# Side-chain edits at the interface between an antibody Fv and a YolD-like protein

The target was a YolD-like protein, possibly a single domain of it: MSTAIPKPPKKKGASKKGPRPCMDEFEQQEAAELIQLAVQDNTELVFTVYRKYKEPDIIQGKIVKLEQQMGRIVVSEDPNTIHKIQFMDILKIETPS

The starting binder was an antibody Fv: VH: QVQLQESGPGLVKPSETLSLTCTVSGFDIFFSTLHWVRQAPGKGLEWLGVILPLGTTNYNTPFTSRLTISVDTSKNQFSLKLSSVTAADTAVYYCARMFSYSFSHWGQGTLVTVSS VL: EIVLTQSPDFQSVTPKEKVTITCRASQSVGSRLHWYQQKPDQSPKLLIKHASTLESGIPSRFSGSGSGTDFTLTINSLEAEDAATYYCQQSYSSPLTFGQGTKLEIK

Here is the predicted structure of the unmutated complex.
Amino acid sequence: MSTAIPKPPKKKGASKKGPRPCMDEFEQQEAAELIQLAVQDNTELVFTVYRKYKEPDIIQGKIVKLEQQMGRIVVSEDPNTIHKIQFMDILKIETPS
Amino acid sequence: QVQLQESGPGLVKPSETLSLTCTVSGFDIFFSTLHWVRQAPGKGLEWLGVILPLGTTNYNTPFTSRLTISVDTSKNQFSLKLSSVTAADTAVYYCARMFSYSFSHWGQGTLVTVSS
Amino acid sequence: EIVLTQSPDFQSVTPKEKVTITCRASQSVGSRLHWYQQKPDQSPKLLIKHASTLESGIPSRFSGSGSGTDFTLTINSLEAEDAATYYCQQSYSSPLTFGQGTKLEIK
């Protein structure tokens, strides 16, 4: 006798949103290590960053500062474009292709 | 250069709380995976637990009710509290930094003796 | 919980000989198996990471091999300063566990 019977999905309310996406424990550890290596090696990374109510931002640049008191990183895309990215909002980190 | 240093009382009475601090330098503690490991005199190494970025902890099964690991980023410190200690908790306590899933850096260790 | 069993527990060895220490895991750990050296009154020191990768600054006479459940640490041409206790450790699953240790002494 099967104990795994799928239930039909509930309809979502018009104003409801699902839970925000986030990194799991392994992803958090790997993201933190990539950040530290990129600072050490002065290399670029590509960040996918959660934004409330819109599609994630894609930011490519070099980390110019770690602001650990605020739990965030400061990324320079170019001399005129600086992003402050909360670590908890990072969904994915990749090396540029 | 990366350094870790344990500090705290070397003598703790039975039933009290063992409290240790690890002070780090040469890396940002918030972006790090940090562990406590201990070694009873003449015995092997025993993993106690970990604290991850964003504050998630995982504790070894025998310690889940007694162990607390926490971090203070403003002081570059993370800490261990082990409640209700007995003589079985006498050990050298190490803090360690994990990198690439191995313990790349260790503190020099501090002996804690549980005795009346 | 993954149990790591080292062999032998203790070995007395003549300098310049080859030494082999084994670590057997109770279930597969892939390549998430690491080796540490601990001398008396010192902290453990990482020797080999991910089964076979030599840590920077470690002499080339140390090597590691294996995957899954069976792992080997080899010391080619033992030196006097290699007298120590050696531990394997797995980081494949929580709780992280160490082998019971292998103590090497110099004859």
């Amino acid at each position: 006798m099967s104990t795994a019977i799928p239930k039909p999905p509930k309809k979502k309310g018009a104003s409801k949103k699902g839970p925000r996406p986030c990194m799991d424990e392994f992803e958090q550890q790997e993201a933190a290590e990539l950040i530290q290596l990129a600072v050490q090696d002065n290399t670029e990374l590509v960040f996918t960053v959660y934004r409330k109510y819109k599609e994630p931002d894609i930011i490519q640049g070099k980390i110019v500062k770690l602001e650990q008191q605020m739990g965030r990183i400061v990324v320079s895309e170019d001399p005129n474009t600086i992003h402050k990215i909360q670590f908890m909002d990072i969904l994915k980190i990749e090396t540029p292709s | 250069q990366v350094q870790l240093q344990e500090s705290g009382p070397g003598l703790v009475k039975p039933s009290e709380t063992l409290s240790l601090t690890c002070t780090v330098s040469g890396f940002d503690i918030f972006f790090s995976t940090l562990h406590w490991v201990r070694q009873a005199p003449g015995k092997g190494l025993e993993w106690l637990g970990v604290i991850l970025p964003l504050g998630t902890t995982n504790y070894n099964t025998p310690f889940t009710s007694r162990l607390t690991i926490s971090v203070d980023t403003s002081k570059n410190q993370f800490s261990l509290k082990l409640s209700s200690v007995t003589a079985a908790d006498t050990a050298v306590y190490y803090c360690a930094r994990m990198f690439s899933y191995s313990f790349s850096h260790w503190g020099q260790g501090t002996l804690v003796t549980v005795s009346s | 919980e993954i149990v790591l069993t080292q062999s032998p527990d203790f070995q007395s060895v003549t300098p310049k000989e080859k030494v082999t220490i084994t670590c057997r895991a109770s279930q597969s750990v892939g390549s998430r198996l690491h080796w540490y050296q601990q001398k008396p009154d010192q902290s453990p020191k990482l020797l080999i990471k991910h089964a076979s990768t030599l840590e920077s600054g470690i002499p080339s006479r140390f090597s590691g091999s294996g995957s899954g459940t069976d792992f080997t640490l080899t010391i080619n041409s033992l030196e006097a300063e290699d007298a120590a206790t050696y531990y394997c450790q797995q980081s494949y699953s929580s709780p992280l566990t160490f082998g019971q240790g292998t103590k090497l002494e110099i004859k």

The site was largely helical. CDR-H1 lay against Q36, Q68 and a nonpolar patch formed by target L66, I73 and F87. CDR-H2 reached from E25 to F87 and M88, while CDR-H3 followed the helix from Q29 to L37.

Binder residues carry the prefix VH or VL, unprefixed residues belong to the target, and numbering is sequential along each chain. All structures and binding effects were computed rather than measured. Each variant was built on, and compared with, the best design so far, called the current lead.

## 1. VH D28T and VH F30T

Predicted affinity fell sharply following VH D28T and VH F30T. VH T28 kept the aspartate's contacts with L66 and Q68, whereas VH T30 hydrogen-bonded to Q68 but no longer reached G71 or F87. Loss of that aromatic packing was a plausible cause, although the edits were not separated.

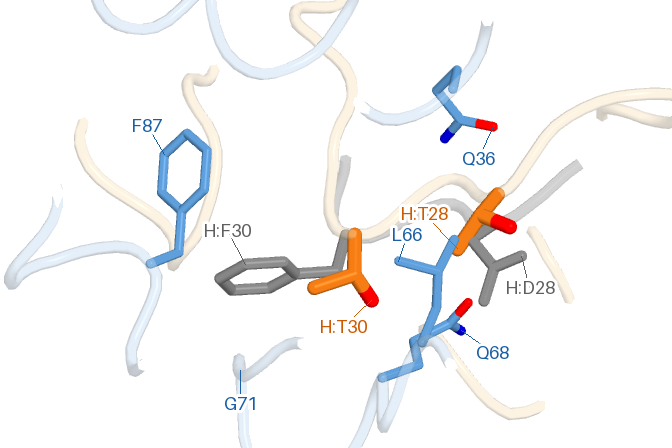
VH F30T and VH D28T, with old side chains in gray, new ones in orange, and target residues including L66, Q68 and F87 in blue. Throughout, dashed lines are the polar contacts of just the one model drawn; the text counts only contacts that most of the models share.

## 2. VH T33H and VH R97N

For VH T33H with VH R97N, the computed consequence was a large loss in complex formation. The histidine added contacts with E33 and the Q29 backbone, but the short asparagine gave up the arginine's hydrogen bond to Q36, and VH F31 stopped packing there. The losses at Q36 may have outweighed the gains.

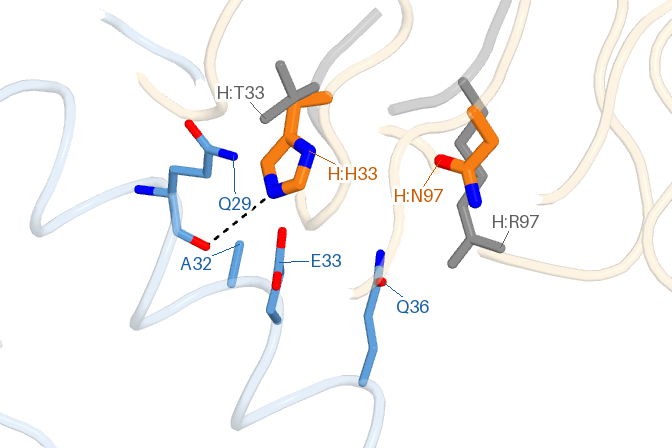
VH T33H and VH R97N beside target Q29, E33 and Q36.

## 3. VH R97T and VH S100K

Carrying VH R97T and VH S100K, the binder was predicted to engage the target far less readily. VH K100 preserved the backbone hydrogen bond to E33, but VH T97 lost Q36 and the pose shifted. A new bond from VH S32 to Q36 apparently did not compensate.

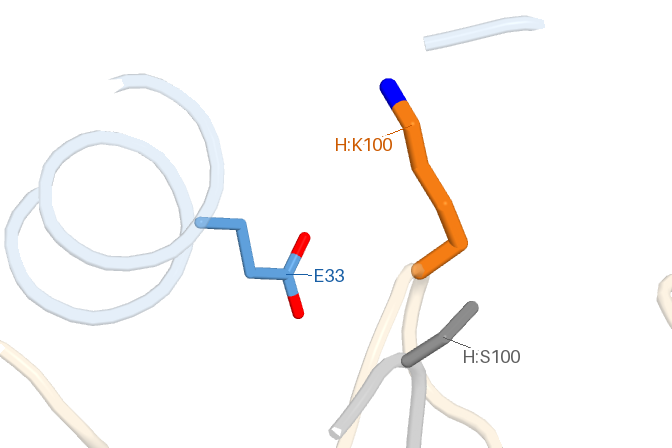
VH S100K beside target E33.

## 4. VH F99L

When it came to VH F99L, modelled binding got worse. The phenylalanine had rested against E33 and L37; leucine kept L37 but exchanged E33 for Q36. A flat ring probably covered this stretch of helix better than a branched side chain did.

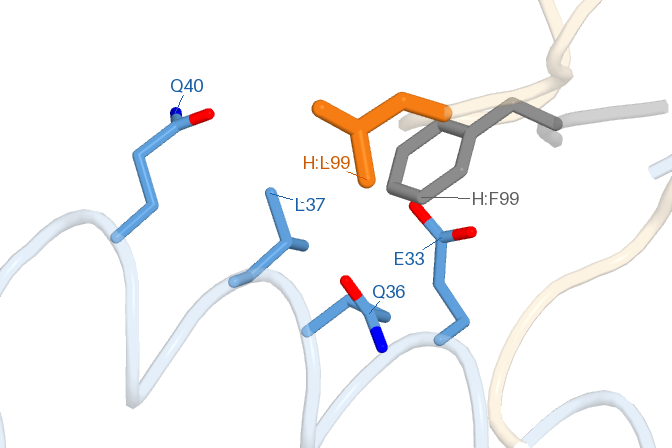
VH F99L with target E33, Q36 and L37.

## 5. VH N58Y and VH F99N

In the predictions, VH N58Y with VH F99N appeared to compromise binding. VH Y58 made new contacts, packing against I5 and hydrogen-bonding to E25. However, the small, polar VH N99 left L37 and only grazed E33, again suggesting that this surface needed nonpolar cover.

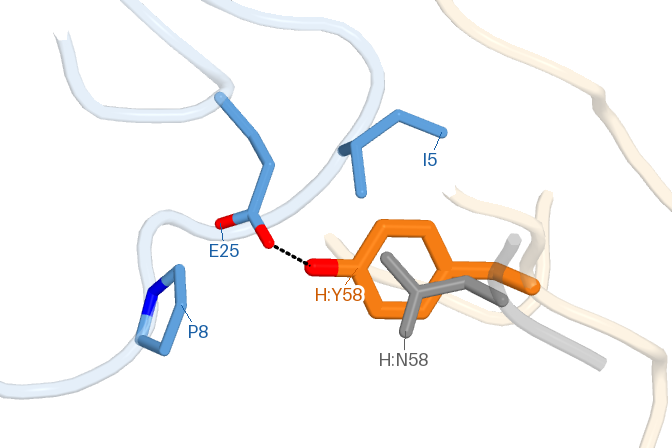
VH N58Y near target I5, P8 and E25.

## 6. VH S104L and VL S94R

Predicted affinity increased following VH S104L and VL S94R, and this variant replaced the starting design as the current lead. Neither serine had made a lasting target contact, nor did VH L104, but VL R94 formed a salt bridge with E25. A long, positive side chain reaching that carboxylate was the likelier explanation, though the leucine could have helped indirectly.

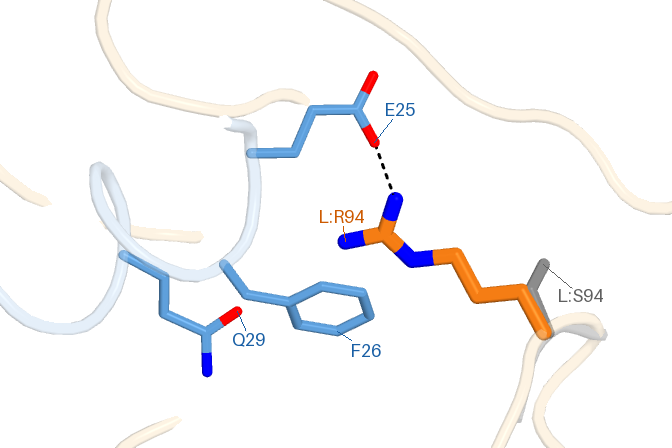
VL S94R with target E25, F26 and Q29.

## 7. VH D28S and VH F31L

The expected result of VH D28S with VH F31L was a loss in complex formation. VH S28 traded packing against L66 and Q68 for a hydrogen bond to Q68. VH L31 gained A32 but lost Q68 and I73, so it may have filled the nonpolar patch less completely than phenylalanine.

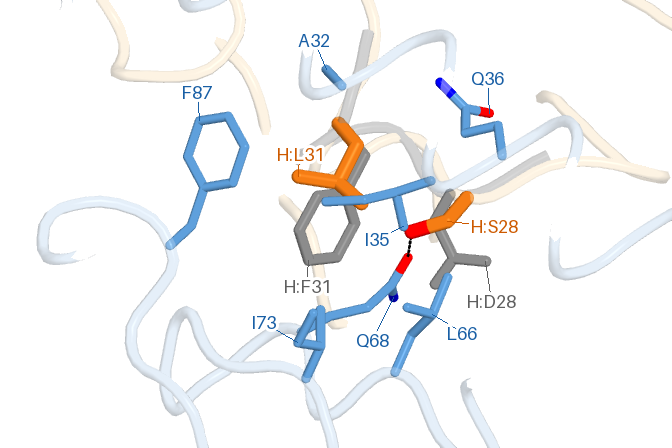
VH F31L and VH D28S among target Q36, L66, Q68, I73 and F87.

## 8. VH D28P and VH S32A

With VH D28P and VH S32A, the binder was predicted to bind much as before, and neither edit was kept. Proline preserved the packing against L66 and Q68, while alanine removed the serine's hydrogen bond to Q36. Neither that bond nor the aspartate's charge seemed essential.

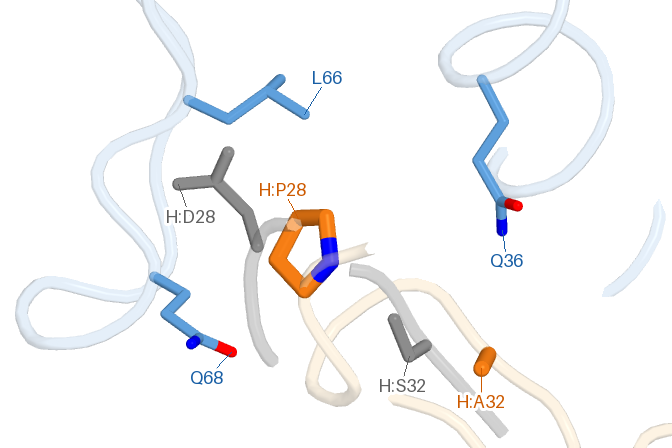
VH D28P and VH S32A beside target Q36, L66 and Q68.

## 9. VH L54Y

As for VH L54Y, computed binding got much worse. Tyrosine retained F87 and M88 but lost Q28, and more distant contacts disappeared, including the backbone hydrogen bond from VH F31 to Q36. The larger side chain may have disturbed the seating of the neighbouring loops.

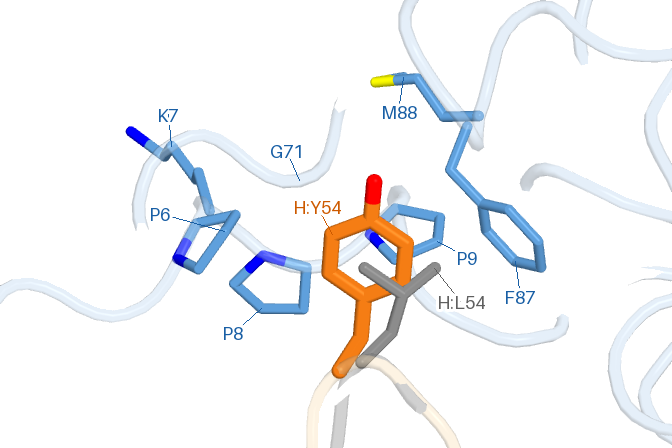
VH L54Y near target G71, F87 and M88, with the old binder superimposed on the new pose.

## 10. VH L54F and VH Y101F

Together, VH L54F and VH Y101F appeared to compromise predicted binding severely. VH F54 kept the leucine's partners, but VH F101, lacking a hydroxyl, lost the hydrogen bond to E30 and moved to T3 and Q29. Backbone bonds from VH I29 and VH F30 to Q68 also vanished. Either edit could have been responsible.

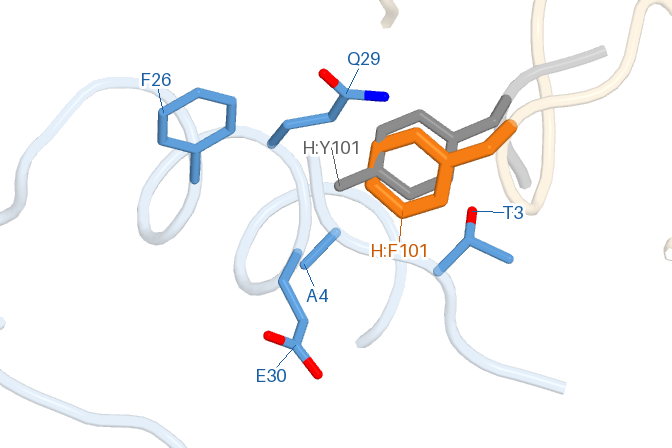
VH Y101F with target T3, F26, Q29 and E30.

## 11. VH T56R

Predicted affinity was maintained following VH T56R, which was not carried forward. Arginine lay against E25, as threonine had, and added a salt bridge. Because VL R94 already paired with E25, another positive charge may have offered little.

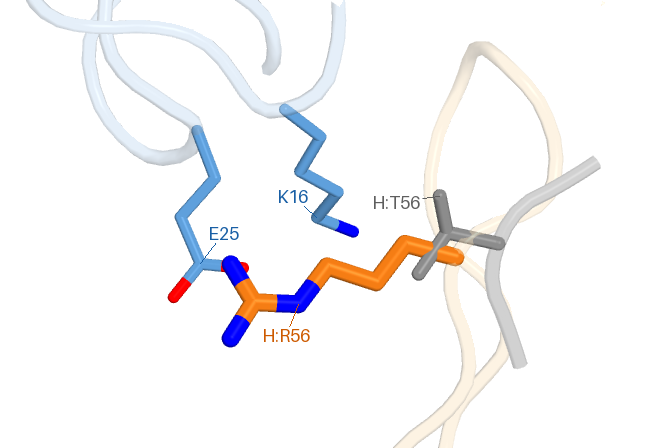
VH T56R near target K16 and E25.

## 12. VH T33N and VH L52H

VH T33N with VH L52H made no appreciable difference to modelled complex formation, and the current lead stood. The asparagine added a hydrogen bond to the Q29 backbone, and the histidine reached Q29 as well as E25. These gains were possibly offset as VH F30 lost its bond to Q68 and VH F31 its packing against I35 and Q36.

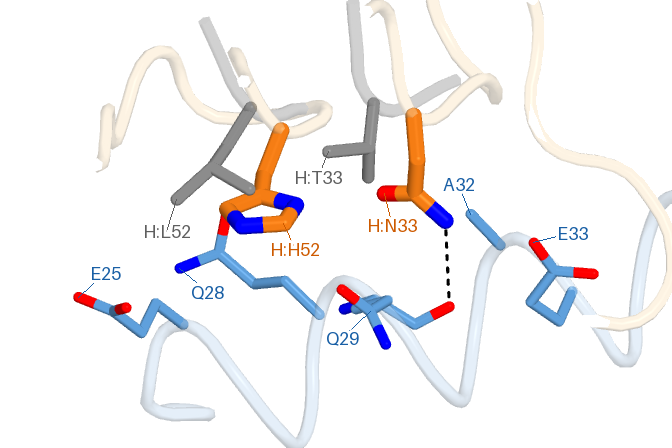
VH L52H and VH T33N beside target E25, Q28 and Q29.

## 13. VH I29A and VH M98F

Bearing VH I29A and VH M98F, the binder was expected to bind more readily, and it became the current lead. VH A29 kept the bond to Q68, which ran through its backbone. Where methionine had only brushed Q29 and E33, VH F98 settled against Q29. That firmer packing may have helped, but neither edit was tested alone.

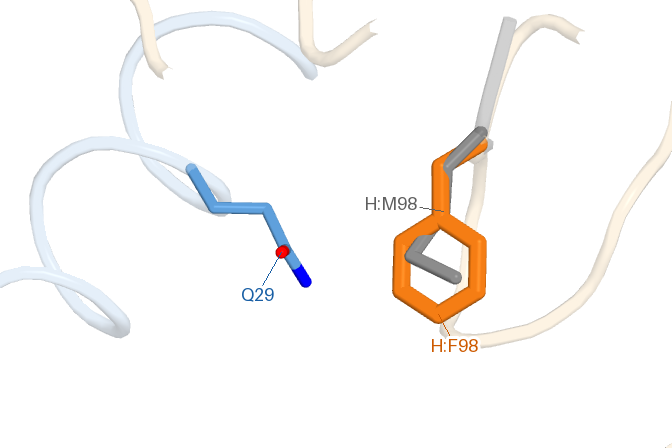
VH M98F beside target Q29.

## 14. VH F99Y

In the case of VH F99Y, predicted binding got far worse. The ring still met E33 but lost L37, perhaps because the added hydroxyl was hard to accommodate there. Aromatic character alone seemed insufficient at this position.

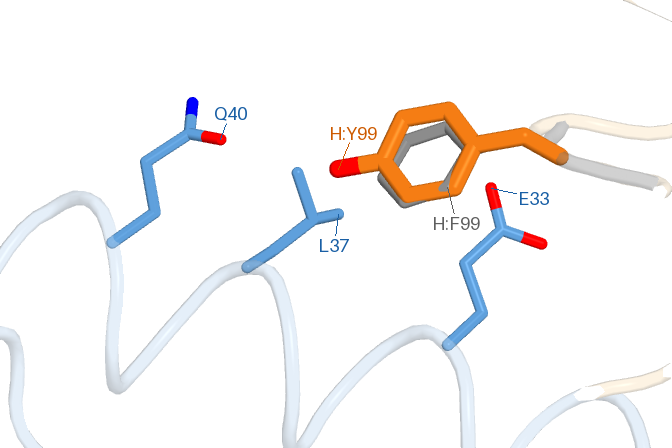
VH F99Y with target E33, L37 and Q40, the old binder overlaid on the new pose.

## 15. VH L52H

On its own, VH L52H appeared to boost computed binding, and it entered the current lead. Leucine had touched only E25, whereas histidine also packed against F26 and hydrogen-bonded to Q29. Neighbouring VH P53 gained Q28 and Q29, suggesting a closer fit to the helix. The neutral result in variant 12 could have reflected either VH T33N or the earlier background.

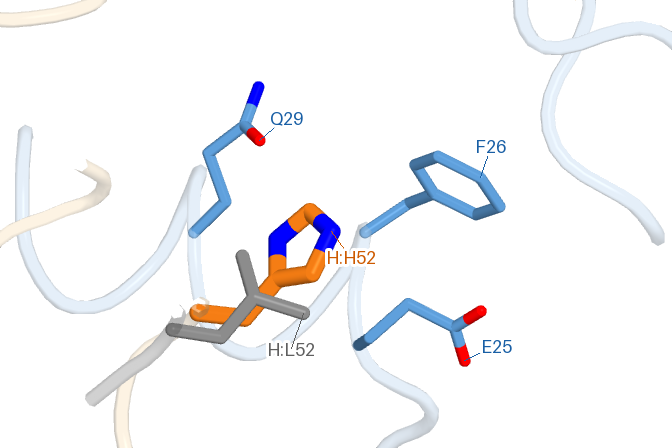
VH L52H with target E25, F26 and Q29.

## 16. VH A29T and VH T56Y

Predicted affinity dropped steeply following VH A29T and VH T56Y. The replaced residues had contacted Q68 and E25, respectively. The variant could not be placed reliably on the target, so contacts could not explain the result.

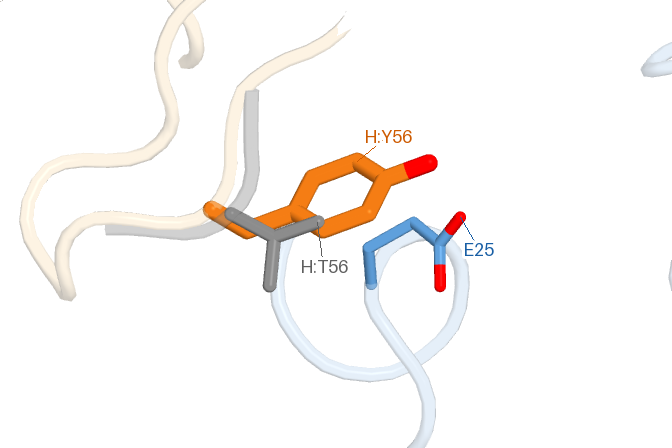
VH T56Y near target E25, with the variant superimposed on the earlier design's pose.

## 17. VH S32A and VH H52F

VH S32A with VH H52F left expected complex formation about the same, and neither was adopted. Alanine, like serine, scarcely reached Q36. Phenylalanine kept E25 but lost F26 and the hydrogen bond to Q29, so the histidine's advantage over leucine may have owed more to its ring shape than to that bond.

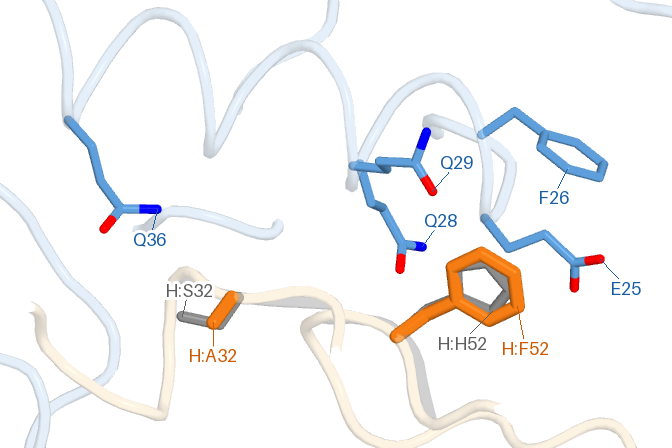
VH H52F and VH S32A among target E25, F26, Q29 and Q36.

## The final design and the target's preferences

Variant 15 was the best overall, with far better predicted binding than the starting design. It combined VH I29A, VH L52H, VH M98F, VH S104L and VL S94R.

Its sequence was: VH: QVQLQESGPGLVKPSETLSLTCTVSGFDAFFSTLHWVRQAPGKGLEWLGVIHPLGTTNYNTPFTSRLTISVDTSKNQFSLKLSSVTAADTAVYYCARFFSYSFLHWGQGTLVTVSS VL: EIVLTQSPDFQSVTPKEKVTITCRASQSVGSRLHWYQQKPDQSPKLLIKHASTLESGIPSRFSGSGSGTDFTLTINSLEAEDAATYYCQQSYSRPLTFGQGTKLEIK

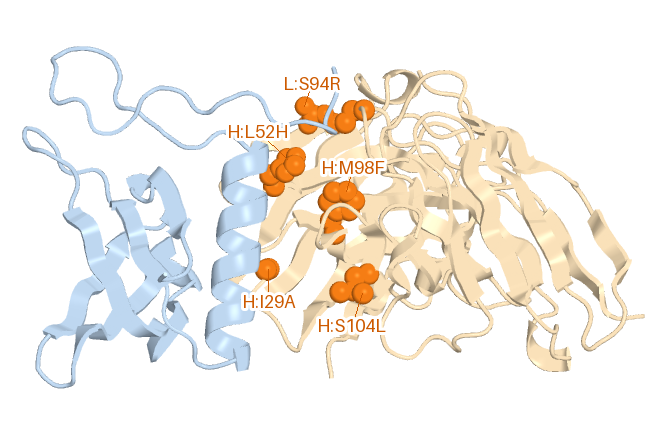
The final complex, with the target in pale blue, the binder in pale orange and side chains that differ from the start as orange spheres.

The predictions favored closely fitted nonpolar side chains: VH F30 and VH F31 over the patch around F87, VH L54 beside F87 and M88, and VH F99 against E33 and L37. The evidence was most direct at VH positions 54 and 99, where single edits were tested. Tyrosine was strongly disfavored at both, and leucine was a poorer choice at VH 99.

Along the polar face of the helix, the predictions favored retaining the hydrogen bonds from VH R97 to Q36 and from VH Y101 to E30, with VH F98 against Q29 and a positive VL R94 opposite E25. All of these preferences rested on paired edits. Histidine at VH 52 was the only gain shown in isolation, and phenylalanine appeared tolerable there.

VH positions 28 and 32 accepted proline and alanine, respectively, while a further salt bridge to E25 brought no clear benefit. Overall, the predictions favored adding contacts around E25 and Q29, provided that the existing nonpolar packing and the arginine at Q36 were left intact.